Biochemist: The target is 7,8-dihydroneopterin aldolase from Marinicella: MDAITIENFRADTTIGVHDWEQQQKQPIIVNLRLECDCQEAADSDNIADALDYFTLTEHLKAFLAHNKCALIEYLAQQLIDEIFKVFPKVMAIDLHLQKPEAINNALVGVKLHRQR

The starting design is a 63-residue minibinder: SEEAALVERVAELDEDVAEAEAIIEAAGGGATEDQREDLRGLRFMRRVNRNQLRRVRRRLRNQ

A model of the two together, with the target as the first chain:
């Protein structure tokens, strides 16, 4: 299946189980592989036929800015649900969400795969 | 359905936008930059979802 990739997407969100984490935003890193049929765009060179990854990334930035939750597994699922709801061309998603400030000397993250 | 999900999402965003607008109105010119940014982000998300809902409805009419 053809796919659009968005790598090292950085955004700030409210995430974590501790009270101090819920009182501030922290950075996360998201990598996305968005399965969608690219044939029409490849044939036409018309931006209207493509997945609008600029709007998608701006939308996710706003979504994350208003997010408050505890678990990276939950946030990752919420991001996937939002993409499926808003961007109907996307048929399957590989998502890798990292919380770089969670642990000294490690990048903690979650990887999810979902299809429609 | 795809349409039903977008209708619900737009309704949620309408409520969120109204709440953010009320906060700024109540501040009477004293709204913080965070509050203004919050409203801008919510309006952006609402615009995206409204546009997508229109596209879905157009596609269904043309089937």
């Amino acid at each position: 299946m053809d796919a659009i990739t968005i790598e090292n997407f950085r955004a700030d969100t409210t995430i974590g189980v501790h009270d101090w984490e819920q009182q501030q935003k922290q950075p996360i890193i998201v990598n996305l592989r968005l399965e969608c049929d690219c044939q029409e765009a490849a044939d036409s060179d018309n931006i209207a036929d493509a997945l609008d990854y600029f709007t998608l990334t701006e939308h996710l930035k706003a979504f994350l800015a208003h997010n408050k939750c505890a678990l990276i597994e939950y946030l990752a699922q919420q991001l996937i649900d939002e993409i499926f709801k808003v961007f109907p061309k996307v048929m399957a998603i590989d998502l890798h969400l990292q919380k770089p400030e969670a642990i000294n000397n490690a990048l903690v993250g979650v990887k999810l795969h979902r299809q429609r | 359905s795809e349409e039903a999900a977008l209708v619900e999402r737009v309704a949620e965003l309408d409520e969120d936008v109204a709440e953010a607008e009320a906060i700024i109105e109540a501040a009477g010119g004293g709204a913080t930059e965070d509050q203004r940014e919050d409203l801008r982000g919510l309006r952006f998300m609402r615009r995206v979802n409204r546009n997508q809902l229109r596209r879905v409805r157009r596609r269904l009419r043309n089937q």

Where is the site?

Structural biologist: It spans the target's helical residues A48, T55, E58, H59, A62, F63, H66, E82, K85 and V86, plus loop residues F87 and P88. All structures and binding changes here come from a computer model's assessment of each interface, not from measurement. The starting design has no reliable placement on the target.

Biochemist: The first round tries Q52→Y in the binder's second helix. What happens?

Structural biologist: Q52 has no assignable contacts, and the swap is predicted to weaken binding. The placement stays uncertain, so contacts offer no explanation.

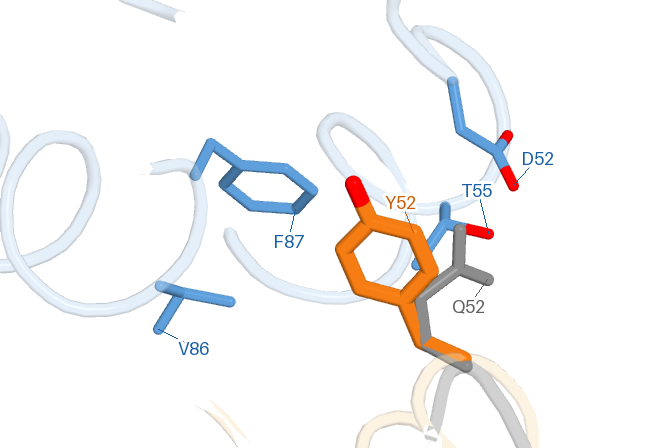
Q52→Y near target D52, T55, V86 and F87, with the old binder overlaid on the new pose, the old side chain gray, the new orange and target residues blue. In every panel, a dashed line is a polar contact in that particular model; only those that persist from model to model count as bonds in the text.

Biochemist: And L42→Y, on the same helix?

Structural biologist: L42's partners are also unknown. Predicted binding weakens, and no trustworthy pose emerges.

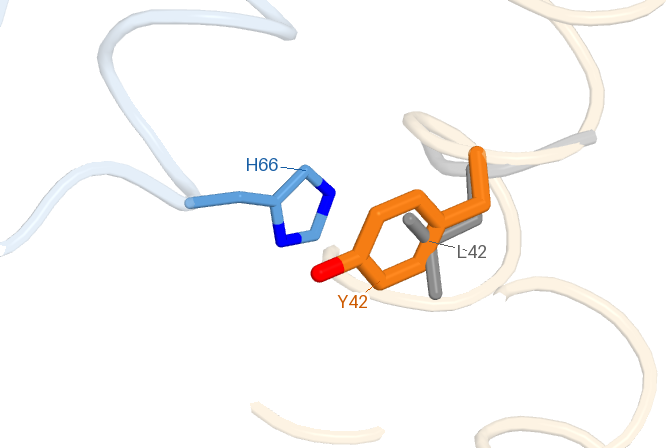
L42→Y beside target H66.

Biochemist: What about R9→I, in the first helix?

Structural biologist: R9 has no defined partner in the starting design. Isoleucine is predicted to weaken binding, with the docking too uncertain to say why.

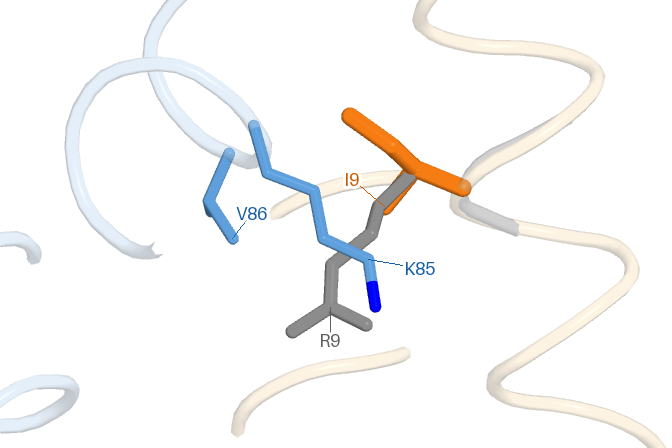
R9→I near target K85 and V86, with the old binder overlaid on the new pose.

Biochemist: How does L42→F fare?

Structural biologist: Against that same unplaced leucine, predicted binding is about unchanged. Phenylalanine does rest against target H66, but the starting design remains the current lead.

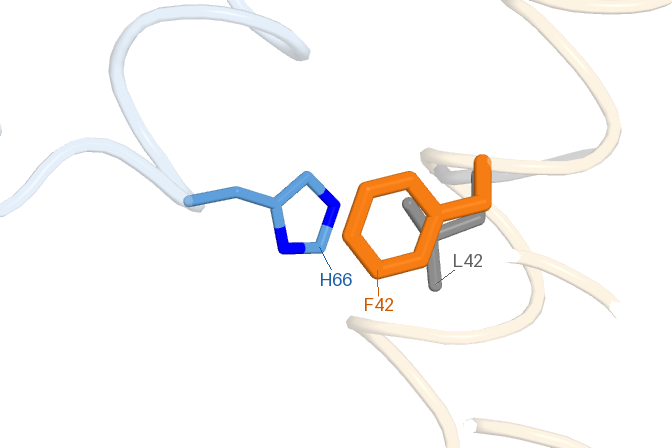
L42→F beside target H66.

Biochemist: And L42→G?

Structural biologist: Removing the side chain is predicted to weaken binding. There is no dependable pose, though glycine may cost both nonpolar surface and helix stability.

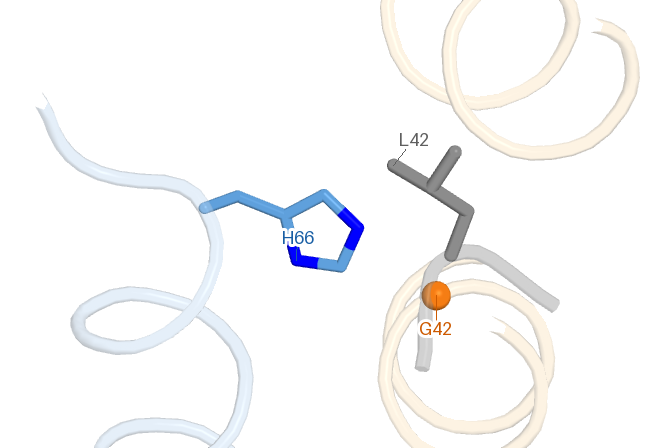
L42→G beside target H66.

Biochemist: What does D38→V do, one turn earlier?

Structural biologist: D38's contacts are unresolved, and valine leaves predicted binding much the same. The binder is still unplaced, and the swap is not kept.

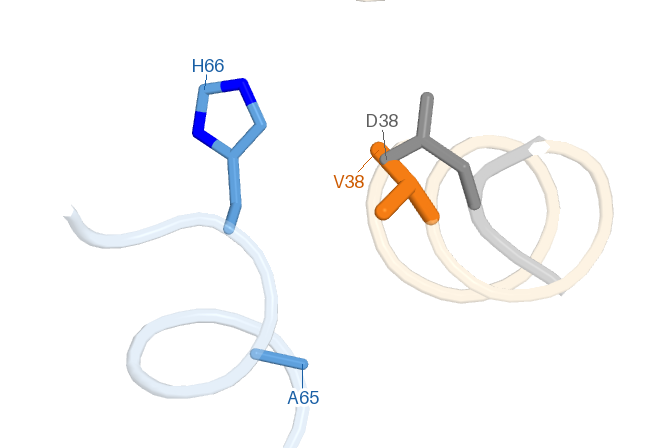
D38→V near target A65 and H66.

Biochemist: And V17→I, in the first helix?

Structural biologist: V17 has no assignable partner either. This swap is predicted to strengthen binding greatly, and the variant becomes the current lead. The binder now has a defined pose, yet I17 makes no consistent target contact. Its extra carbon may improve packing between the binder's helices, but that is an inference.

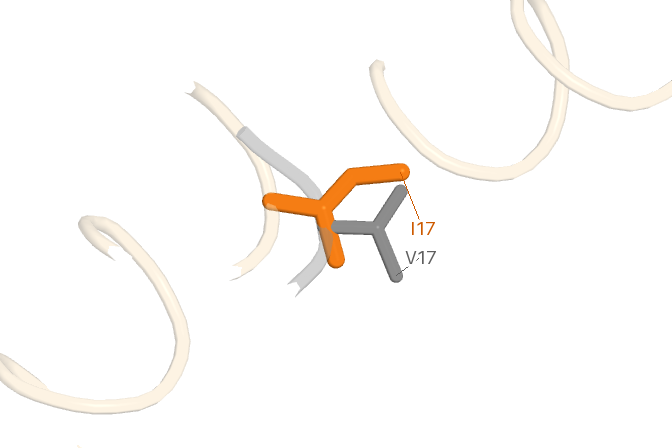
V17→I, with no target residue close enough to draw.

Biochemist: With I17 carried forward, what about R9→E?

Structural biologist: R9 forms a salt bridge with target E82 and lies against target K85, despite their like charges. Reversing the charge is predicted to weaken binding. The binder adopts a different pose, where E9 has no lasting partner. Neither glutamate nor the earlier isoleucine can pair with target E82, which may explain both results.

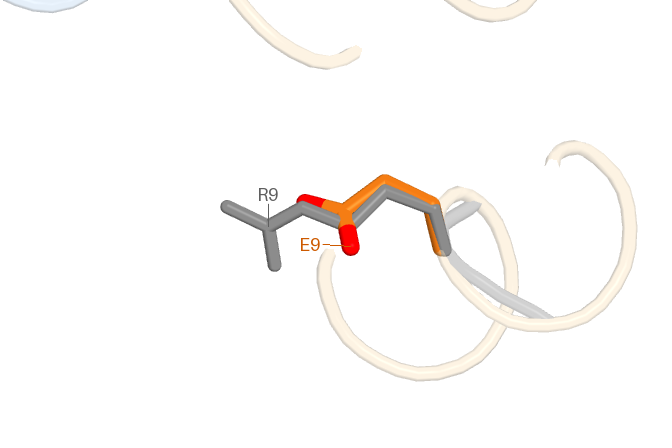
R9→E, with the old binder overlaid on the new pose and no target residue close enough to draw.

Biochemist: What happens with L42→T?

Structural biologist: In the current lead, L42 rests against target H66. Predicted binding weakens sharply, and the pose becomes uncertain. The position seems to suit a sizeable, fully nonpolar side chain: phenylalanine qualifies, whereas glycine offers nothing and threonine and tyrosine carry hydroxyls.

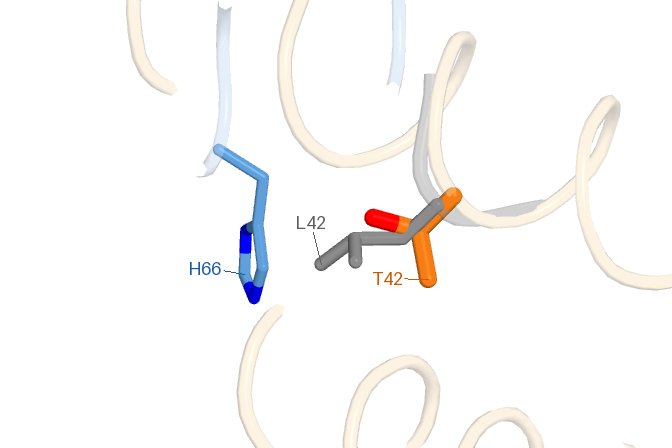
L42→T beside target H66.

Biochemist: And F44→R, also in the second helix?

Structural biologist: F44 lies against target E58 and H59. Arginine is predicted to weaken binding greatly, leaving no reliable placement. Despite the nearby glutamate, a flexible positive side chain apparently cannot replace the ring's packing.

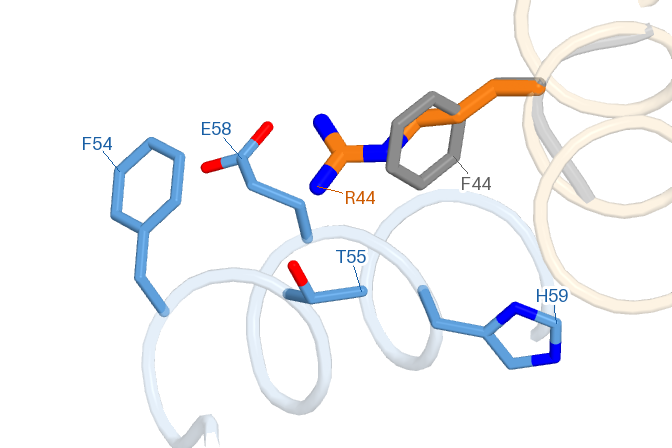
F44→R near target F54, T55, E58 and H59, with the variant overlaid on the earlier pose.

Biochemist: How about D14→N, in the first helix?

Structural biologist: D14 has no regular contact with the target. The swap is predicted to strengthen binding and joins I17 in the current lead. N14 has no regular contact either, and binder R9 stops packing against target K85. The contacts don't explain the gain, though removing a charge might ease repulsion within this acidic helix.

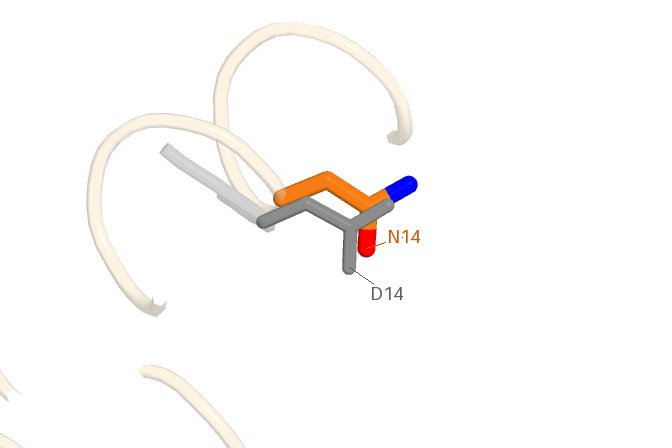
D14→N, with no target residue close enough to draw.

Biochemist: And nearby D16→Q?

Structural biologist: D16 only grazes target H66. A large weakening of binding is predicted, and the binder loses its defined pose. So slight a contact hardly accounts for that, but removing negative charge is evidently no general recipe.

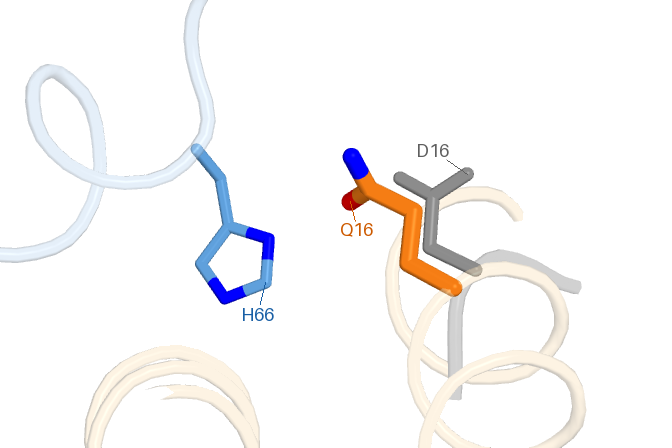
D16→Q beside target H66.

Biochemist: What about E2→V, at the start of that helix?

Structural biologist: E2 sits against target P88. Predicted binding is essentially unchanged, so E2 stays. Valine touches the same proline, suggesting that this contact needs no charge.

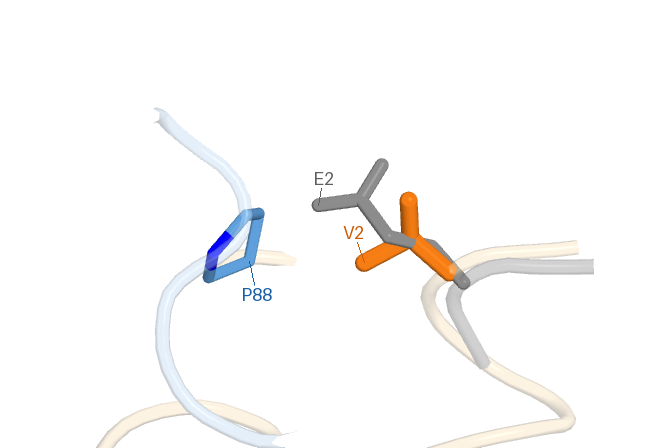
E2→V beside target P88.

Biochemist: And L6→K, a turn further along?

Structural biologist: L6 brushes target K85 and V86. Lysine is predicted to weaken binding substantially. The pose shifts, K6 finds no stable partner, and binder R9 loses its packing against target E82. Repulsion from target K85 and the loss of a nonpolar side chain are plausible causes.

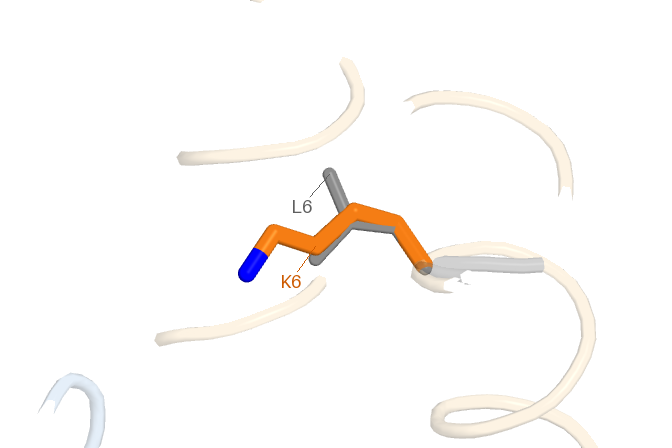
L6→K, with the old binder overlaid on the new pose and no target residue close enough to draw.

Biochemist: What does the round with N49→T show?

Structural biologist: N49, in the second helix, leans on target V86. Threonine is predicted to strengthen binding greatly, and the current lead takes it alongside N14 and I17. T49 only skims target H59 and V86, but contacts form elsewhere: binder L6 packs against target V86, binder E12 makes a salt bridge with target K85, and binder V48 meets target F87. Binder Q52 gives up a hydrogen bond to the backbone of target V86. The less polar threonine may let the helices seat better on this nonpolar patch.

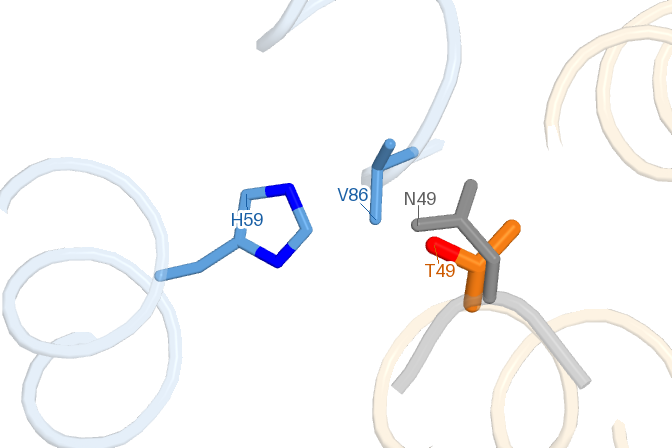
N49→T near target H59 and V86.

Biochemist: And F44→Y?

Structural biologist: F44 still lies against target E58 and H59. Predicted binding holds about level, and the swap is not adopted. Tyrosine keeps both contacts, so, given the arginine result, the aromatic ring seems to be what matters.

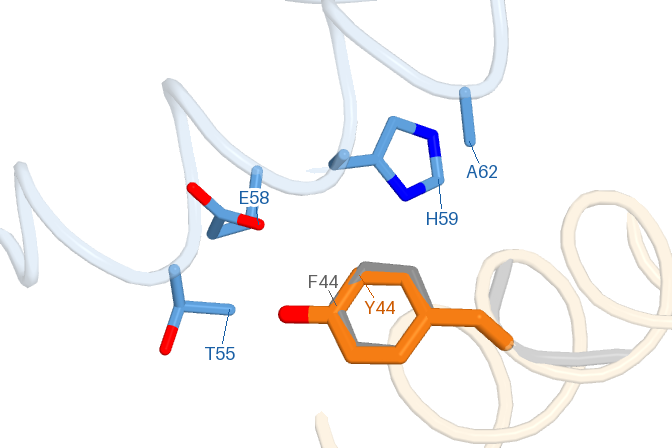
F44→Y near target T55, E58, H59 and A62.

Biochemist: What about its neighbor, M45→L?

Structural biologist: M45 nestles against target H59, A62 and F63. Leucine is predicted to weaken binding, so methionine stays. L45 touches the same residues, but binder F44 trades target H59 for A62, and target F87 meets binder Q52 instead of V48. Branched leucine may fit less easily than flexible methionine, displacing its neighbors.

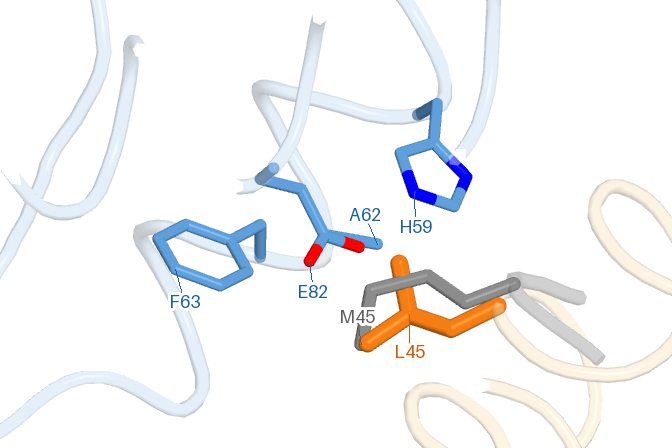
M45→L near target H59, A62, F63 and E82.

Biochemist: Which design comes out best overall?

Structural biologist: D14→N/V17→I/N49→T, which has a confidently modelled interface and is predicted to bind far more strongly than the start. Its sequence is: SEEAALVERVAELNEDIAEAEAIIEAAGGGATEDQREDLRGLRFMRRVTRNQLRRVRRRLRNQ

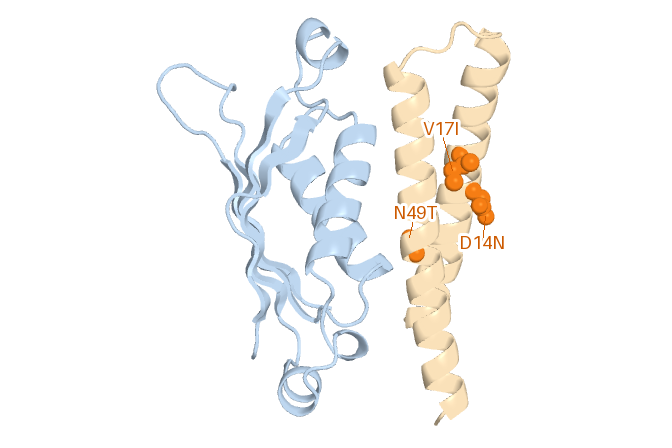
The whole final complex, with the target pale blue, the binder pale orange and side chains that differ from the start as orange spheres.

Biochemist: So what does this target want from a binder?

Structural biologist: The predictions favor a largely nonpolar face on the second helix. That means a sizeable hydrophobe at 42 against target H66, an aromatic ring at 44 against target E58 and H59, and methionine at 45 against target H59, A62 and F63. Binder V48 covers target T55, H59 and F87, while binder Q52 rests on target V86. Binder D38 hydrogen-bonds to target H66, though its importance is unclear.

On the first helix, they favor arginine at 9 for target E82 and leucine at 6 for target V86, with binder E12 pairing with target K85. Position 2 accepts glutamate or valine against target P88. The predicted gains come from modest changes with little or no direct contact: asparagine at 14, isoleucine at 17 and threonine at 49.

They disfavor lysine at 6, glutamate or isoleucine at 9, glutamine in place of D16, glycine or hydroxyl-bearing side chains at 42, arginine at 44, leucine at 45 and, at least in the starting design, tyrosine at 52.